The target is a Bacillota protein containing an FR-type FAD-binding domain. Its binding site is mostly strands, bordered by loops and a helical patch, and mixes nonpolar side chains with charged ones.

Target sequence: MYKIMKAEKLADKIFLMDVHAPRVASHCEPGQFVIVKMDEKGERIPLTICDYDREAGTITIVVQEVGASTTKMGTLKEGDYFRDFTGPLGCASEFVHEDLETLKNKKCCL

Starting design, a 79-residue helical minibinder: SRLRRRFRRAIREAAESLSALGRSAQEIQDAAAEASFVYRQRPGQSPAAQARATRRMADHLRRLGASEALIREFEEILQ

Here is the predicted structure of the unmutated complex.
Amino acid sequence: MYKIMKAEKLADKIFLMDVHAPRVASHCEPGQFVIVKMDEKGERIPLTICDYDREAGTITIVVQEVGASTTKMGTLKEGDYFRDFTGPLGCASEFVHEDLETLKNKKCCL
Amino acid sequence: SRLRRRFRRAIREAAESLSALGRSAQEIQDAAAEASFVYRQRPGQSPAAQARATRRMADHLRRLGASEALIREFEEILQ
Repeated sequence: MYKIMKAEKLADKIFLMDVHAPRVASHCEPGQFVIVKMDEKGERIPLTICDYDREAGTITIVVQEVGASTTKMGTLKEGDYFRDFTGPLGCASEFVHEDLETLKNKKCCL
Repeated sequence: SRLRRRFRRAIREAAESLSALGRSAQEIQDAAAEASFVYRQRPGQSPAAQARATRRMADHLRRLGASEALIREFEEILQ
């Protein structure tokens, strides 16, 4: 279980969360993603890692409510949980200079 | 800290303004991740490398339609 440590509305249909996921936070790079699942029956949703805190063990995500699942996610509050918060996945963003050659060889490092 | 709070406020403003311009969730997320990378590398990064990363990030925000005022705010924070 992955606790929502902070939840705030940034704009209409856009929200930010800090999620406690210490293993992800210790290994991730900017631009990688996580796959989240709100509950056992929820769909898997890929979300970009926007920020992290390795010491606090938190991952920051920014989500736009564009469908039923992301709209439901927007109703979650501090103290709620994600059932699954899997990552880090994918390749670091191209602005991480040393990873450009990895992207050239493969689309993502899945 | 004051700088971290200023940075988070700038991220919030960017997400709000890019959403109002009709940018996709992916575009907003990518811009936020780049800004966070540039912010986090700032301690210990050489001034020249930091300036290059800040310019790249500013250009990215400009391509997405961010205001020059917002871009300048990021430039002040990231340098």

All structures and outcomes here are computed predictions, untested by experiment. Each variant mutates the running best binder, initially the starting design.

## Variant 1: Positions 16, 32 and 33

Problem: In binder helix 1, Glu16 rests on target Leu10 and Ala11. In helix 2, Ala32 meets target Cys50, and Ala33 grazes the surrounding surface. What does Glu16→Met/Ala32→Phe/Ala33→Trp do?

Solution: Predicted affinity holds level. Phe32 adds target Val62, and Trp33 covers target Pro30, Gly31, Ser93 and Phe95. But the pose shifts, Met16 hardly engages, and binder Gln29 loses target Thr48, so gains and losses may cancel.

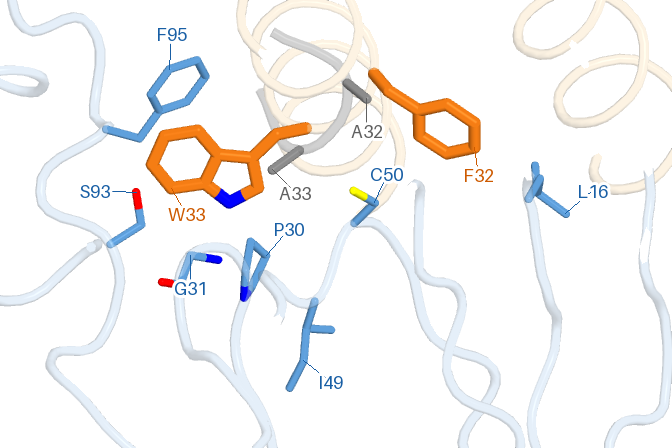
Ala32→Phe and Ala33→Trp near target Pro30, Cys50 and Phe95, with old side chains gray, new ones orange and target residues blue. These views use one predicted model apiece and draw its polar contacts as dashes; the text goes by what most predictions agree on, which may be fewer bonds.

## Variant 2: Position 40

Problem: Arg40, in helix 2, forms a salt bridge with target Asp51 and a hydrogen bond to target Tyr52's backbone. How does Arg40→Leu fare?

Solution: It scores alongside the running best. In a shifted pose, leucine lies against target Pro30, Cys50, Asp51 and Tyr52, while binder Arg4 picks up polar contacts that may compensate.

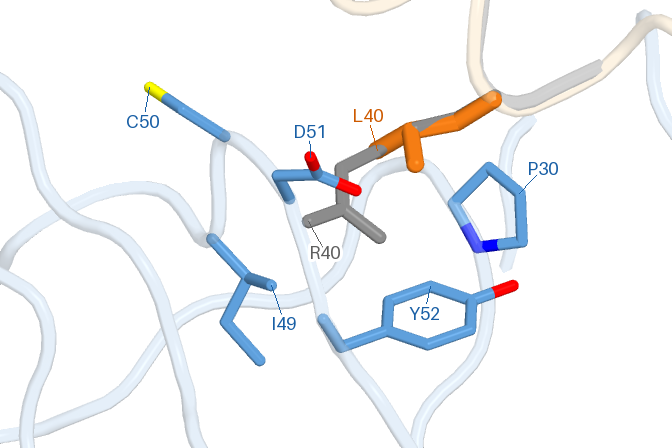
Arg40→Leu near target Pro30, Asp51 and Tyr52, with the old binder overlaid on the new pose.

## Variant 3: Positions 8, 26 and 33

Problem: Helix 1's Arg8 pairs with target Asp18, touches target Leu16 and sits near the target's like-charged Lys6. Helix 2's Gln26 and Ala33 only brush the surface. What follows from Arg8→Tyr/Gln26→Ser/Ala33→Ser?

Solution: Predicted affinity falls sharply, and the binder cannot be placed reliably. Losing Arg8's salt bridge is a plausible cause, though no mutation is isolated.

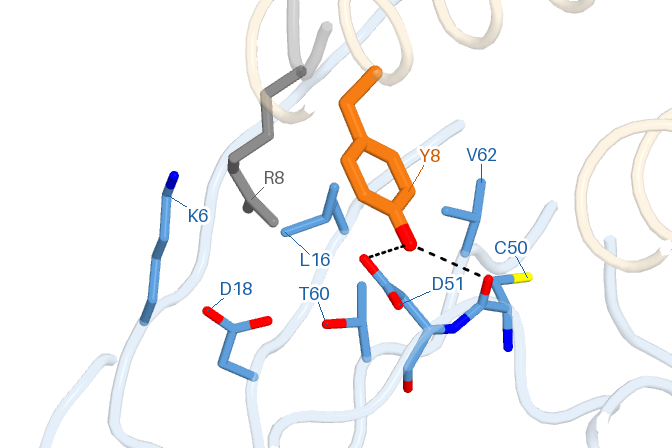
Arg8→Tyr near target Lys6, Leu16 and Asp18.

## Variant 4: Position 37

Problem: Helix 2's Phe37 sits against target Pro30, Phe95 and Val96. Does adding a hydroxyl with Phe37→Tyr matter?

Solution: Expected affinity hardly moves. Tyrosine keeps only target Pro30, suggesting the other two contacts contribute little.

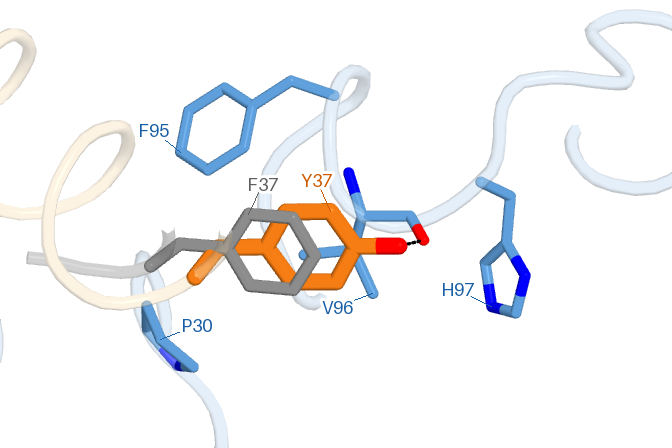
Phe37→Tyr beside target Pro30, Phe95 and Val96.

## Variant 5: Position 28

Problem: Helix 2's Ile28 skims target Ile14, Val62 and Gln64. What happens when Ile28→Leu moves its branch point?

Solution: The variant roughly ties the running best. Leucine settles against target Ile14 and presumably fills the same nonpolar role.

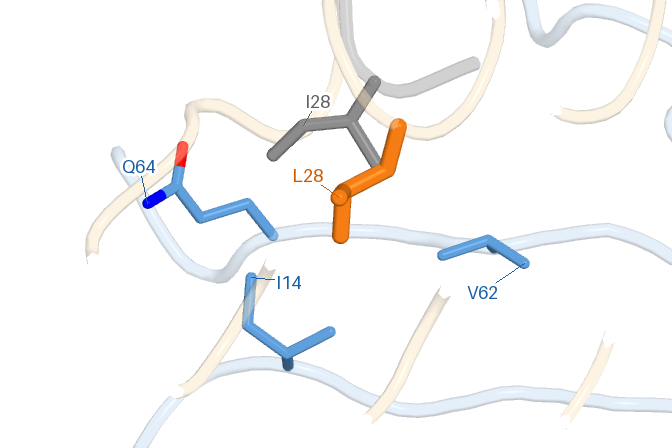
Ile28→Leu beside target Ile14, Val62 and Gln64.

## Variant 6: Position 37 again

Problem: Phe37→Ser removes the ring that meets target Pro30, Phe95 and Val96. How does it score?

Solution: It draws level with the running best. Serine still reaches target Pro30 and Val96, so the ring appears dispensable.

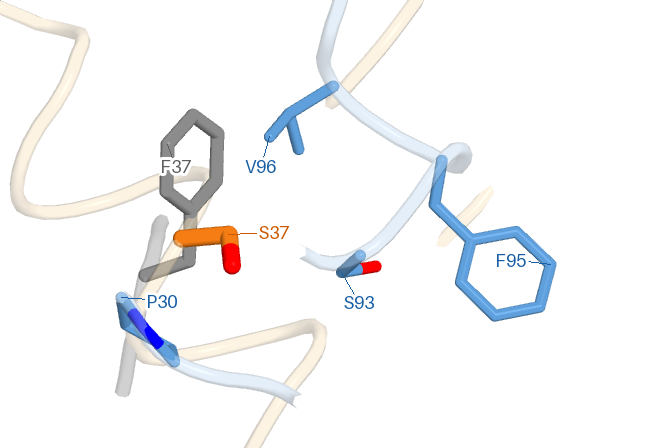
Phe37→Ser near target Pro30, Phe95 and Val96.

## Variant 7: Position 28 again

Problem: Ile28→Gln puts an amide where isoleucine lightly touches target Ile14, Val62 and Gln64. What is the effect?

Solution: It scores far below the running best, with no dependable pose. Since leucine is tolerated, this position probably needs a nonpolar side chain; burying an amide without hydrogen-bond partners is costly.

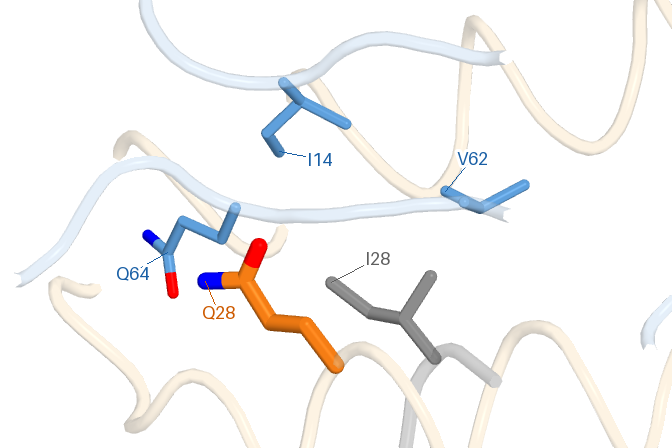
Ile28→Gln near target Ile14, Val62 and Gln64.

## Variant 8: Position 16

Problem: Binder Glu16 lies on target Leu10 and Ala11. What does the charge reversal Glu16→Arg bring?

Solution: Predicted affinity rises, making this the running best. Arg16 retains target Leu10, while binder Arg8 gains a salt bridge to target Asp51 and a hydrogen bond to target Thr60. Positive charge may better suit the target's nearby Glu8.

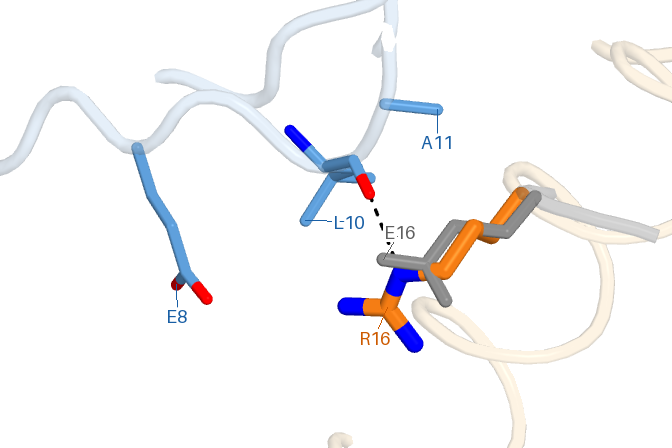
Glu16→Arg near target Glu8, Leu10 and Ala11.

## Variant 9: Position 19

Problem: Helix 1's Ser19 scarcely reaches target Ile14. How does Ser19→Glu compare?

Solution: It is expected to enhance affinity greatly and is carried forward. Glu19 leans on target Ile14, and binder Gln26 gains a hydrogen bond to target Thr48. The longer reach probably helps.

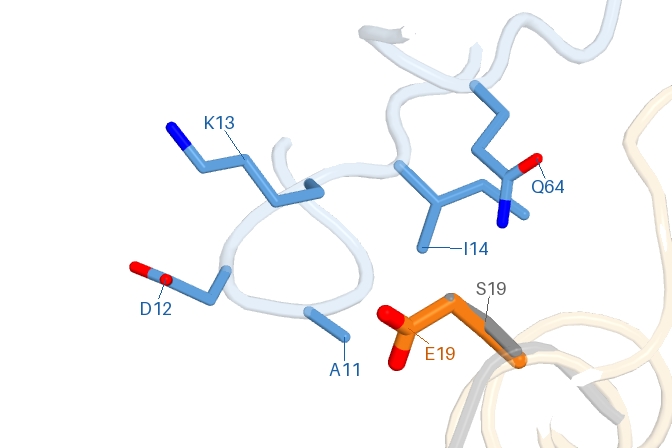
Ser19→Glu near target Ala11, Asp12 and Ile14.

## Variant 10: Positions 25, 29 and 37

Problem: Along helix 2, Ala25's backbone hydrogen-bonds to target Gln64, Gln29 hydrogen-bonds to target Thr48, and Phe37 touches target Pro30. What does Ala25→Ser/Gln29→Ile/Phe37→Leu do?

Solution: Predicted affinity drops steeply. The pose shifts, with Ser25 and Ile29 both against target Ile14 and Gln64, and Leu37 on target Pro30 and Phe95. Isoleucine cannot replace Gln29's hydrogen bonds, and binder Arg8 loses its bridge to target Asp51; either may contribute.

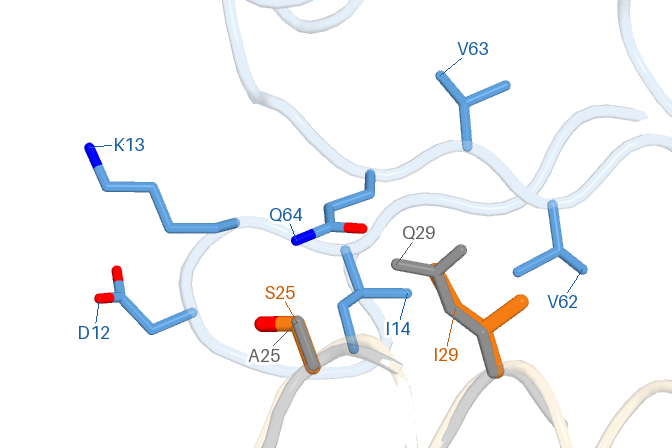
Gln29→Ile and Ala25→Ser near target Ile14 and Gln64, with the old binder overlaid on the new pose.

## Variant 11: Positions 29, 33 and 40

Problem: Binder Gln29 hydrogen-bonds to target Thr48, which binder Ala33 grazes, and binder Arg40 pairs with target Asp51. Where does Gln29→His/Ala33→Ile/Arg40→Leu land?

Solution: It scores far above the running best and replaces it. In a shifted pose, His29 hydrogen-bonds to target Val62's backbone and lies along target Val62, Val63 and Gln64. Ile33 covers target Thr48, Leu40 spans target Pro30 and Cys50 through Tyr52, and binder Arg4 adds a salt bridge to target Asp53. Arg40→Leu alone is neutral in variant 2, so the gain likely involves the other mutations or the combination.

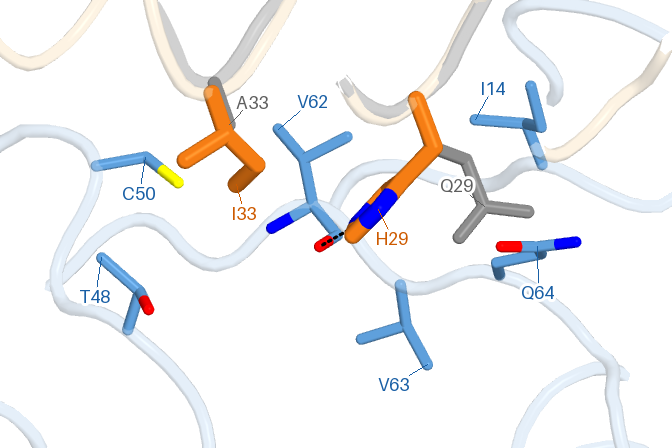
Gln29→His and Ala33→Ile near target Thr48, Val62 and Gln64, with the old binder overlaid on the new pose.

## Variant 12: Positions 25, 29 and 45

Problem: Binder Ala25 meets target Ile14 and Gln64, His29 holds target Val62's backbone, and the binder's loop residue Gln45 brushes target Val96. What about Ala25→Ser/His29→Glu/Gln45→Lys?

Solution: A large reduction in affinity is predicted. Ser25 hydrogen-bonds to target Asp12's backbone, Lys45 finds no lasting partner, and Glu29 trades histidine's contacts for a hydrogen bond to target Gln64. That trade may be the main cost.

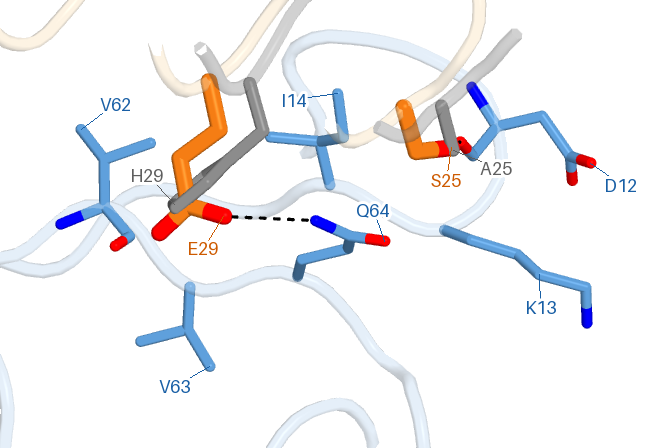
His29→Glu and Ala25→Ser near target Asp12, Val62 and Gln64.

## Variant 13: Position 39

Problem: Helix 2's Tyr39 has only glancing contact with target Asp51. Does Tyr39→His change anything?

Solution: Predicted affinity stays about the same. Histidine is equally peripheral, which probably explains why.

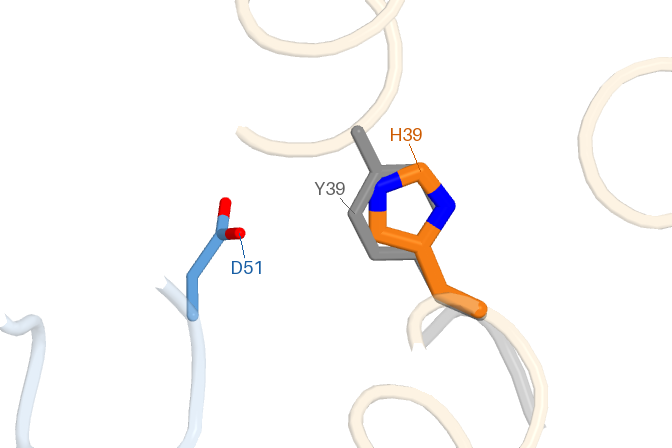
Tyr39→His beside target Asp51.

## Variant 14: Position 36

Problem: Helix 2's Ser36 sits against target Cys50. How does the bulkier Ser36→Leu fare?

Solution: It scores below the running best. Leucine adds target Val62, but binder Arg4 loses packing against target Asp51 and Asp53, and binder Leu40 leaves target Cys50. The bulk may push these neighbors out of place.

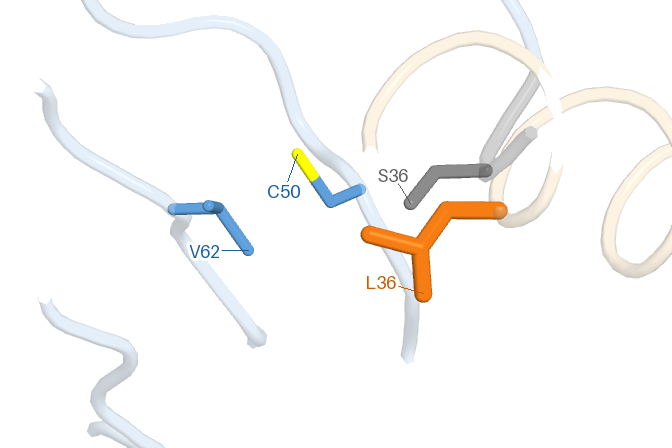
Ser36→Leu beside target Cys50 and Val62.

## Variant 15: Position 19 again

Problem: Binder Glu19 now touches target Ala11 and hydrogen-bonds to target Asp12's backbone. What if Glu19→Gln removes its charge?

Solution: Modelled affinity is essentially unchanged. Glutamine makes the same contacts, suggesting that length and hydrogen bonding matter more than charge.

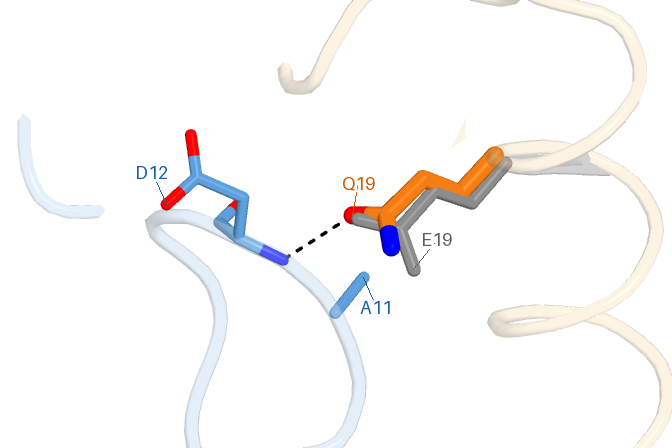
Glu19→Gln beside target Ala11 and Asp12.

## Variant 16: Position 25

Problem: Binder Ala25 nestles against target Ile14 and Gln64. What does Ala25→Ser do alone?

Solution: It scores about level with the running best, which stays. Serine keeps target Ile14. This tolerance suggests that the losses in variants 10 and 12 come from their other mutations, most plausibly at position 29.

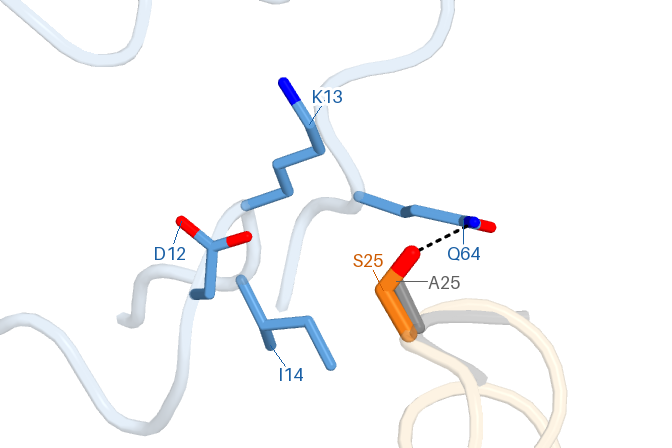
Ala25→Ser near target Ile14 and Gln64.

## What the target wants

Variant 11 is the overall best, scoring far above the start with a confidently predicted interface. It carries Glu16→Arg/Ser19→Glu/Gln29→His/Ala33→Ile/Arg40→Leu.

Final sequence: SRLRRRFRRAIREAARSLEALGRSAQEIHDAAIEASFVYLQRPGQSPAAQARATRRMADHLRRLGASEALIREFEEILQ

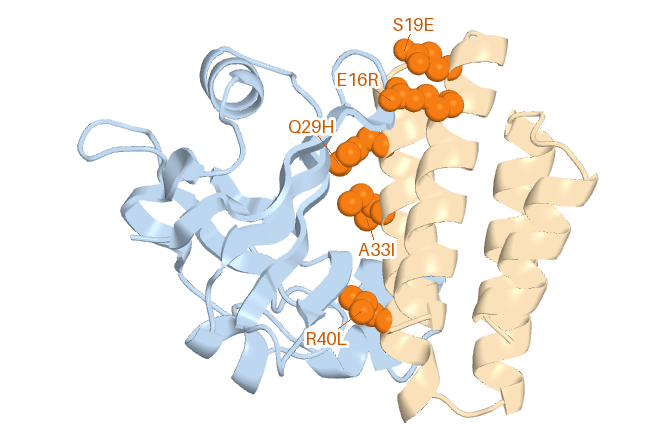
The final complex, with the target pale blue, the binder pale orange and side chains that differ from the start as orange spheres.

On binder helix 1, the predictions favor long polar side chains. Arg4, Arg8 and Arg12 form salt bridges with the target's acidic Asp51, Asp53, Asp18 and Glu8. Arg16 and a glutamate or glutamine at 19 reach the target's backbone.

On helix 2, they favor small residues at 25 and 36, a nonpolar one at 28 facing target Ile14, and His29, Ile33 and Leu40 as a set across the target's strands. Positions 37 and 39 tolerate the single mutations tried.

The predictions argue against a polar residue at 28 and bulk at 36. Less certainly, since these mutations come only in combinations, they also disfavor replacing Arg8 or putting isoleucine or glutamate at 29.